Client: The target is a YbaK/aminoacyl-tRNA synthetase-associated domain-containing protein from a Candidatus Uhrbacteria bacterium: MPSVPVFDRIKDLLNTVGVQYDLKEHAPVFTSQAAADARGAKLEQGAKSLVLHVDKERYILAVISATKQADFHKLRDHLGVRKVRLATPEEVLKVTGCTIGSVPPFGNLLNLPTYVDPSLAMNEIIAFNPGSHTHSILMTYEDYADLVGPEVVAFAK

The starting design is a 92-residue minibinder: MSRAKRRALRRARRQIQDLLDLAQGDLFGRPRLPGPVRRAARALLRELERLSEVLERAEREDGGEDETDAERDEREALRAYIRYFRRQLARQ

Predicted structure:
């Protein structure tokens, strides 16, 4: 059974709260740099969302700047667990209803504890795909953080 | 876990993240990937496949007896990513 598209859920949340955001429509983009160009934004402002498996049945959302990669050892140490790995494509779909590459940084909507790296959190404005390869949303990090409630943790490298 | 296995896993994690960066948006989609992006994604997939072989060979040499449940789980997750990217790039 298809659920409400995550794109619609994000728009509904932002509009209900009254958050100011820019919604941009653009040609399909297939790289982080192409997305930044289409948005008229800097690459570091782009949010990259990773769904991580922590133990047998626990998942988290790790959000970093598009210029970085996640260091799983730093997250493992912060969480106090033995192992952290990427969730498989099948696990991502099962847990989030999204395909890999389309998971937005809204862990509150996905029922995932959310961790954001300073590389993204240091930006006044952030940009992301809201579940559509032809759309981007730009909004302040402050408003994003208020809505989503992430924990800021240094785990990028 | 042996140093060779740890190195291969670290490299594989990086390669998957690189593939995900190239897959921003709908890698599978319409329209087709630009030629340079498609070639880069295939090269990254080939490297990921080589890293998987290194890891599999290392496990055979150990007889598999020292592999923890968590290590096996990650090796299986790596195989799932390889199958996934193969399927997606085959559609291009």
């Amino acid at each position: 059974m298809p659920s409400v598209p995550v794109f619609d859920r994000i728009k509904d949340l932002l509009n209900t709260v009254g958050v100011q955001y820019d919604l941009k429509e653009h040609a399909p983009v297939f790289t982080s740099q192409a997305a930044a160009d289409a948005r008229g934004a800097k690459l570091e402002q782009g949010a990259k969302s990773l769904v991580l498996h922590v133990d047998k049945e626990r998942y988290i959302l790790a959000v970093i700047s598009a210029t970085k990669q996640a260091d799983f050892h730093k997250l493992r140490d912060h969480l106090g667990v033995r192992k952290v790995r990427l969730a498989t494509p099948e696990e991502v779909l099962k847990v989030t209803g999204c395909t890999i590459g389309s998971v937005p940084p809204f862990g509150n909507l996905l029922n995932l504890p959310t961790y954001v790296d300073p590389s993204l959190a240091m930006n006044e404005i952030i940009a992301f795909n809201p579940g559509s390869h032809t759309h981007s949303i730009l909004m302040t990090y402050e408003d994003y953080a208020d809505l989503v409630g992430p924990e800021v943790v240094a785990f990028a490298k | 876990m042996s140093r060779a296995k740890r190195r291969a896993l670290r490299r594989a994690r990086r390669q998957i993240q690189d593939l995900l960066d190239l897959a921003q948006g709908d890698l599978f989609g319409r329209p087709r990937l630009p030629g340079p992006v498609r070639r880069a994604a295939r090269a990254l997939l080939r490297e990921l496949e080589r890293l998987s072989e290194v890891l599999e060979r290392a496990e055979r040499e150990d007889g598999g007896e020292d592999e923890t449940d968590a290590e096996r789980d990650e090796r299986e997750a790596l195989r799932a990513y390889i199958r996934y990217f193969r399927r997606q790039l085959a559609r291009q």

How does it sit?

Consultant: Every structure and binding outcome here is computed, not measured. In the binder's first helix, Ile16 and Leu20 rest on target Leu86 and Ile100, while Asp21 forms a salt bridge with target Lys48. The following loop reaches target Phe30 and His133. In the third helix, Asp73 pairs with target Arg85, and Tyr81 and Tyr84 cover target Pro89 and Ile100.

Client: What does L20A+Q24G+G25A do?

Consultant: Predicted affinity decreases. Ala20 only grazes target Ile100, where leucine packed, and the pose shifts. Positions 24 and 25 make marginal contact before and after. Lost hydrophobic packing is a plausible cause, though not isolated.

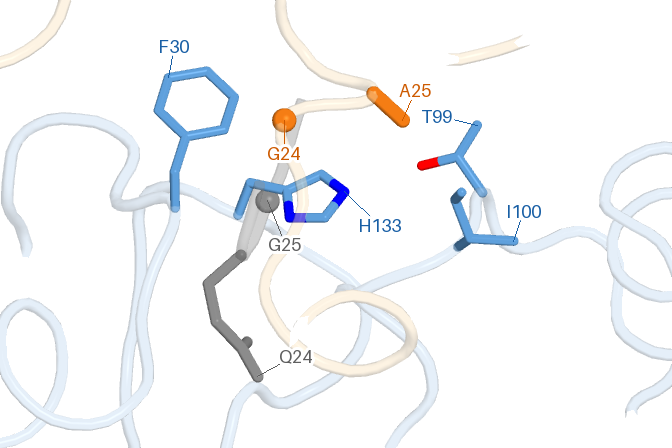
Q24G+G25A near target Phe30, Thr99, Ile100 and His133, with the old binder overlaid on the new pose, old side chains gray, new ones orange and target residues blue. Throughout, dashed lines are the polar contacts of just the one model drawn; some don't hold up in repeat predictions, and the text doesn't count them.

Client: And R13A+L33F+F85K?

Consultant: Predicted affinity decreases sharply, and the binder sits differently. Arg13 lay against target Phe72 and Leu33 against target Phe30; neither replacement keeps a stable contact. Binder position 85 has none either way.

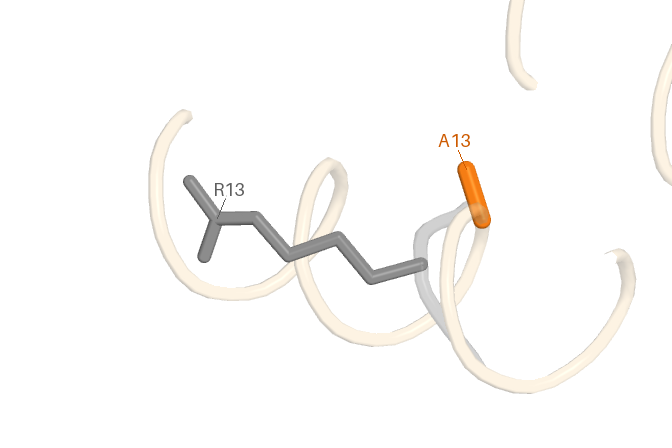
R13A, with the old binder overlaid on the new pose and no target residue near enough to draw.

Client: What about L33F+F85L?

Consultant: This design decreases predicted affinity. Position 33 again leaves target Phe30, and binder Tyr81 loses target Leu86, despite new packing elsewhere. The bulkier ring may fit poorly where leucine sat.

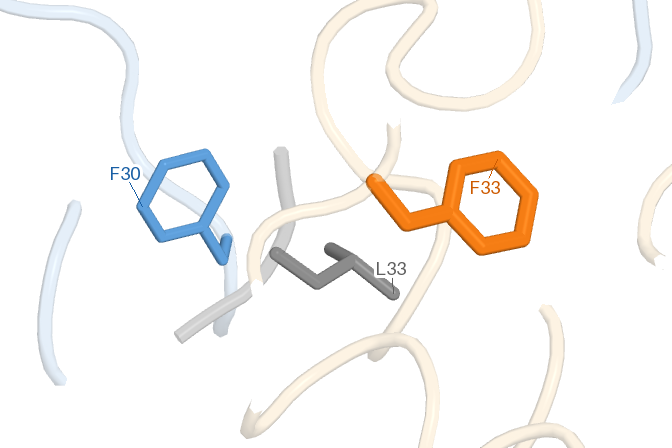
L33F with target Phe30.

Client: How does L20A+D73E+F85Y fare?

Consultant: Predicted affinity decreases. The longer Glu73 pairs with both target Lys83 and Arg85, but Ala20 gives up target Ile100, which binder Tyr85 only brushes. Apparently the extra salt bridge cannot offset the lost packing.

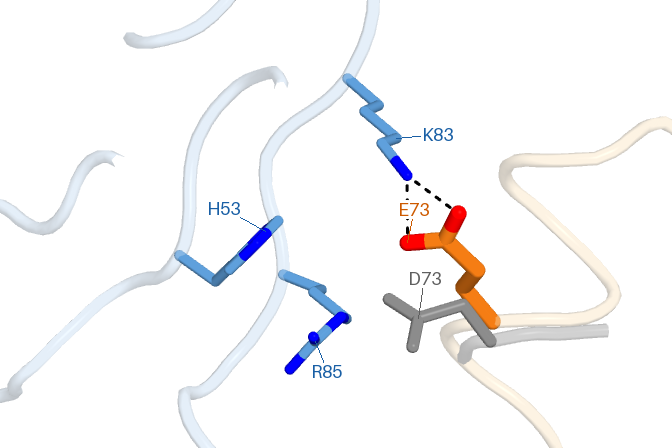
D73E with target His53, Lys83 and Arg85.

Client: What happens with L27V+R30I?

Consultant: Predicted affinity increases, making this the incumbent. Leu27 had no consistent contact, and Arg30 only skimmed target His133. Now Val27 and Ile30 both meet target Phe30, and Ile30 also lies against His133. Branched hydrophobic side chains probably suit those rings. Binder Gly25 gains a backbone hydrogen bond with His133 too.

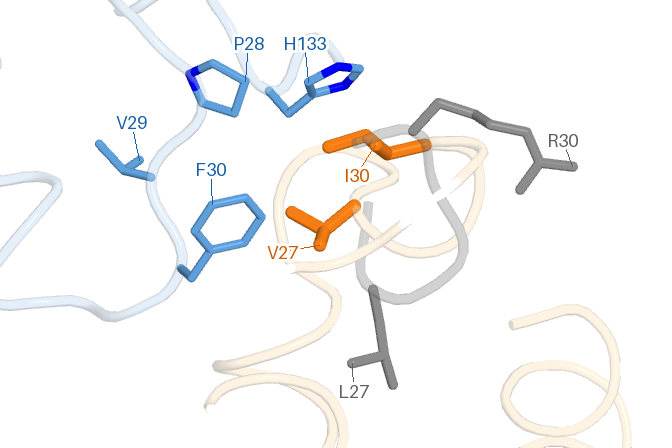
L27V+R30I with target Pro28, Val29, Phe30 and His133.

Client: Starting from that, Q15R+G25T?

Consultant: There is a large decrease in predicted affinity. Position 15 stays off the target. Thr25 trades glycine's backbone hydrogen bonds with target Gly101 and His133 for contacts with target Val29 and Asn129, while binder Leu33 and Val37 lose target Phe30. A side chain may crowd this spot in this pose.

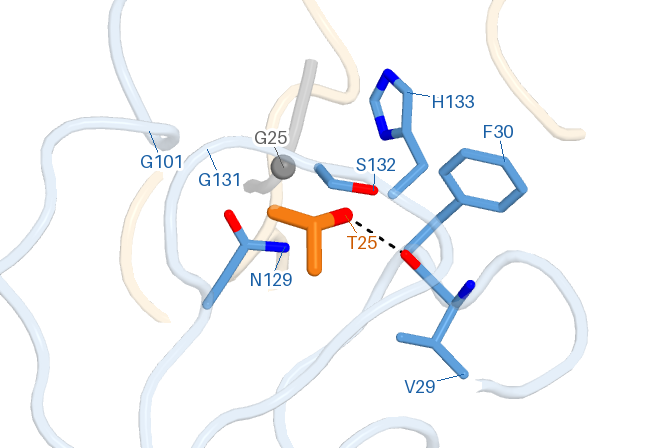
G25T with target Val29, Phe30, Gly101, Asn129 and His133.

Client: And D21E+G25T+D26S?

Consultant: Predicted affinity increases, and all three substitutions carry forward into a new incumbent. The pose shifts, placing Thr25 against target Lys48 and Leu50. Glu21 keeps aspartate's salt bridge with Lys48, and also reaches target Leu50 and Gln69 and hydrogen bonds to the target Ala70 backbone. Ser26 exchanges a hydrogen bond to target Thr99 for packing on target Phe30. No substitution earns sole credit, but threonine's effect seems to depend on its surroundings.

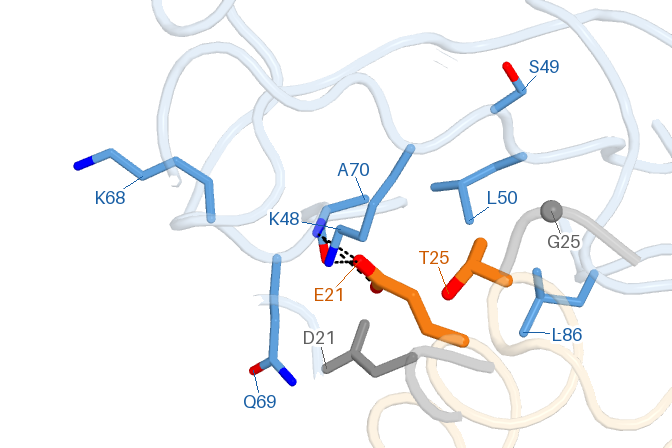
D21E+G25T near target Lys48, Leu50, Gln69 and Ala70, with the old binder overlaid on the new pose.

Client: What does E21Q+D73Q+A77V do?

Consultant: Predicted affinity is about unchanged, so the incumbent stays. The amides lose the salt bridges to target Lys48 and Lys83, but Gln21 still touches target Leu50 and bonds to the target Ala70 backbone. Val77 packs against target Arg85, which alanine only grazed. Reach and hydrogen bonding may matter more than charge at position 21.

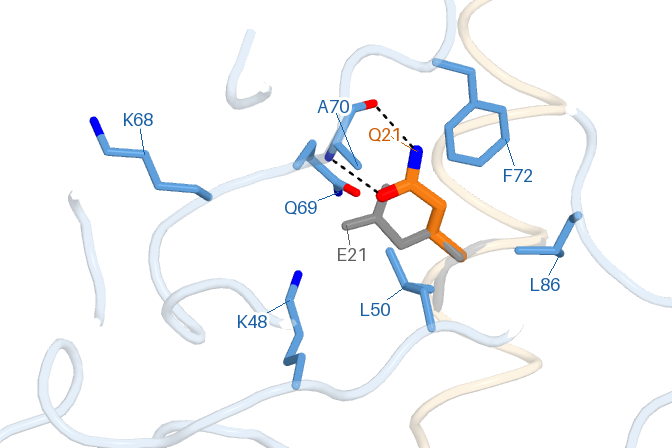
E21Q with target Lys48, Leu50, Ala70 and Phe72.

Client: How about E21D+Q24L?

Consultant: Predicted affinity decreases steeply. The shorter Asp21 retains only its salt bridge. In the incumbent, Gln24 nestles against target Val51, Leu86 and Val92 and hydrogen bonds to the backbones of target Val51 and Ala87. Leucine's side chain cannot form such bonds and just meets target Ile100. Either loss could be responsible.

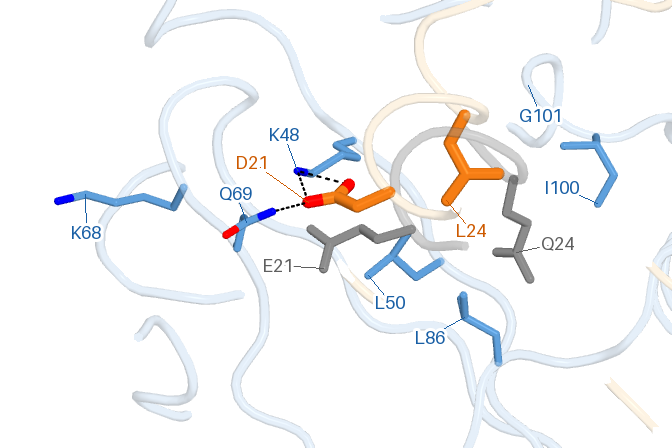
E21D+Q24L with target Lys48, Leu50, Leu86 and Ile100.

Client: And I30T+Y84W?

Consultant: Predicted affinity holds about level. Thr30 touches target Pro28 and His133 as isoleucine does, though a backbone hydrogen bond goes. Trp84 covers target Pro89 and Ile100 like tyrosine, so the larger ring finds no new partner.

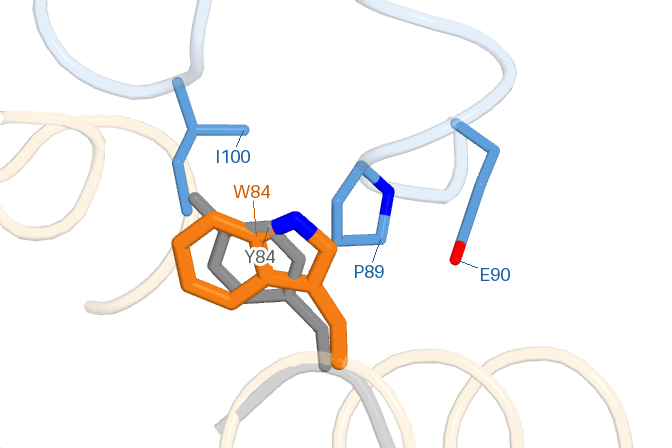
Y84W with target Pro89, Glu90 and Ile100.

Client: What comes of L20M+E21L+Q24M?

Consultant: A large decrease in predicted affinity, with a shifted pose. All three new side chains lean on target Leu86, which Leu20 scarcely reached, but the hydrogen bonds of Glu21 and Gln24 vanish, along with the salt bridge to target Lys48. Hydrophobic contact seems a poor replacement for polar groups that hold the binder in register.

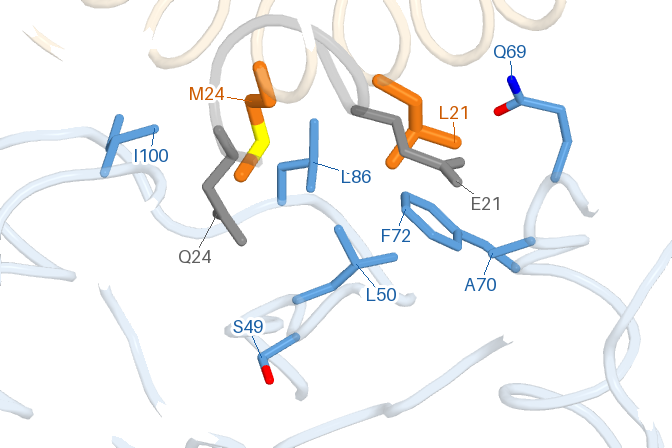
E21L+Q24M with target Leu50, Phe72, Leu86 and Ile100.

Client: And I30L+D73E?

Consultant: Predicted affinity barely moves. Leu30 preserves packing on target Pro28 and His133, minus the backbone hydrogen bond. Glu73 adds a salt bridge with target Arg85 to the one with Lys83, without evident benefit.

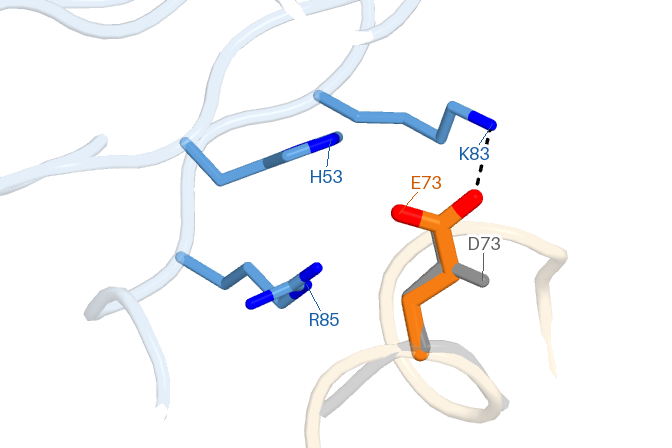
D73E with target His53, Lys83 and Arg85.

Client: What about E21R+Q24T?

Consultant: Predicted affinity decreases greatly. Arg21 loses the pairing with target Lys48 and settles on target Phe72, near the like charge of target Lys157. Thr24 touches only target Ile100; although polar, it is probably too short to reach glutamine's backbone partners.

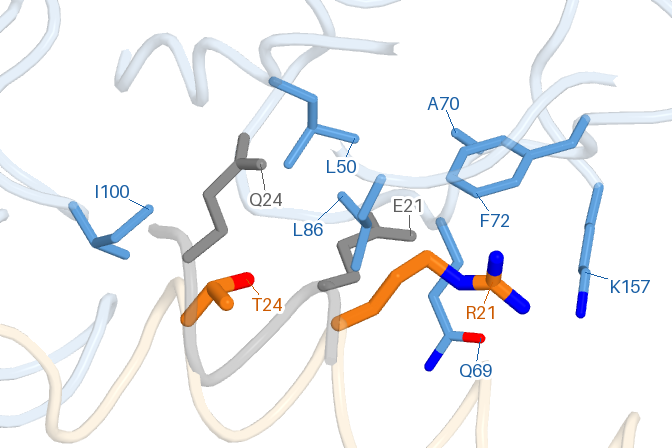
E21R+Q24T with target Phe72, Leu86, Ile100 and Lys157.

Client: How does Q24V+D73E compare?

Consultant: It decreases predicted affinity. Val24 keeps the backbone hydrogen bond with target Gly101 and touches target Ile100, but loses the bonds to target Val51 and Ala87. Glu73 again pairs with target Lys83 and Arg85. Since D73E was tolerated alongside I30L, losing Gln24 is the likelier cause.

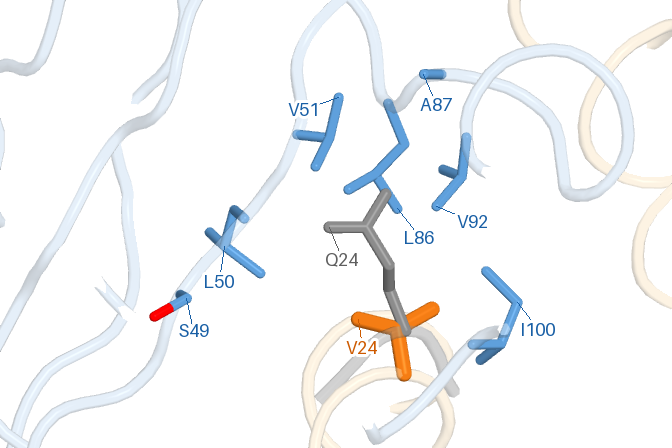
Q24V with target Val51, Leu86, Ala87, Val92 and Ile100.

Client: And E21F+S26A+A40G?

Consultant: Predicted affinity decreases substantially. Phe21 rests on target Lys48, Leu50 and Gln69, but offers neither the salt bridge nor the hydrogen bond. Ala26 stays on target Phe30, whereas Gly40 loses alanine's contact with that ring and may also loosen the binder's second helix.

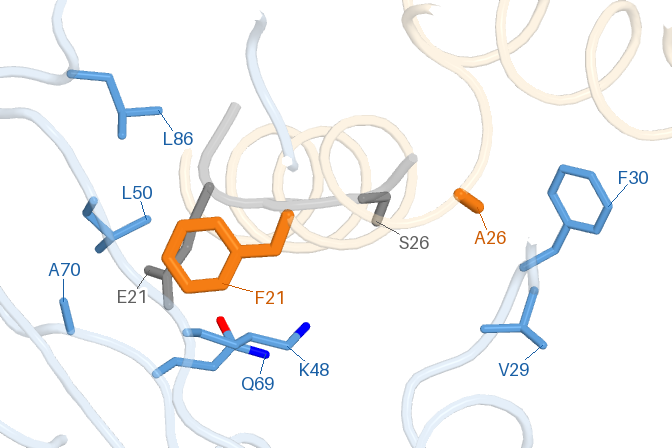
E21F+S26A with target Phe30, Lys48, Leu50, Gln69 and Ala70.

Client: What does E21M+A77F+Y81F give?

Consultant: A large decrease in predicted affinity, with no reliable placement of the binder, so the new contacts cannot be read. Methionine lacks glutamate's polar end, Phe81 lacks the hydroxyl available to bond with the target Ala87 backbone, and Phe77 adds bulk near target Arg85. Any of these might contribute.

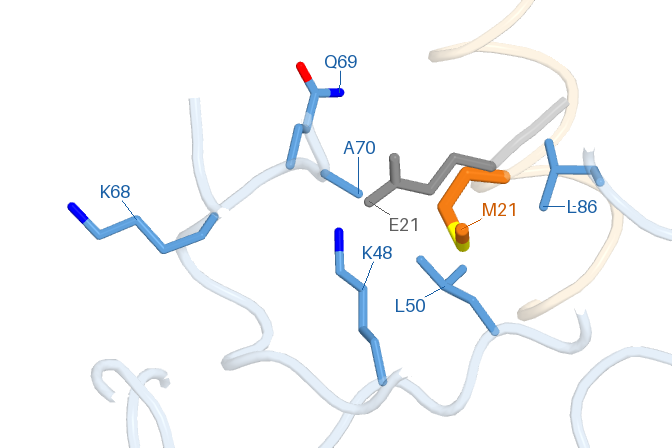
E21M laid onto the incumbent's pose, near target Lys48, Leu50, Gln69 and Ala70.

Client: Which design is best overall?

Consultant: The one carrying D21E+G25T+D26S+L27V+R30I. Its modelled interface is confident, and its predicted affinity is far above the starting design's: MSRAKRRALRRARRQIQDLLELAQTSVFGIPRLPGPVRRAARALLRELERLSEVLERAEREDGGEDETDAERDEREALRAYIRYFRRQLARQ

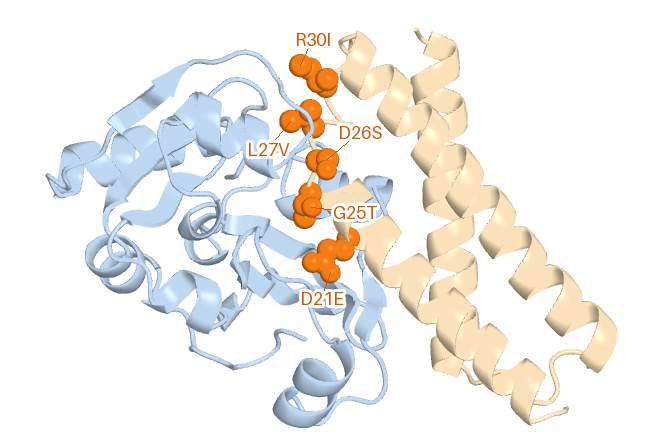
The whole final complex, with the target pale blue, the binder pale orange and side chains that differ from the start as orange spheres.

Client: So what does this target want from a binder?

Consultant: The predictions favor polar side chains that reach the target's backbone, surrounded by packing. Binder position 21 suits glutamate, or glutamine, lying against target Leu50 and bonding to target Ala70. Position 24 suits glutamine, bonding to target Val51 and Ala87. Thr25 fits beside target Lys48 and Leu50 when accompanied by Glu21 and Ser26.

In the binder loop, the models favor modest uncharged side chains around target Pro28, Phe30 and His133: valine at 27, and isoleucine, leucine or threonine at 30. In the third helix, Tyr81 bonds to target Ala87, while tyrosine or tryptophan at 84 covers target Pro89 and Ile100. Charge at binder position 73 appears optional.

The predictions argue against hydrophobic or positive residues at 21, replacing Gln24 with something short or nonpolar, and giving up packing on target Phe30. Because the substitutions came in groups, these preferences remain inferences.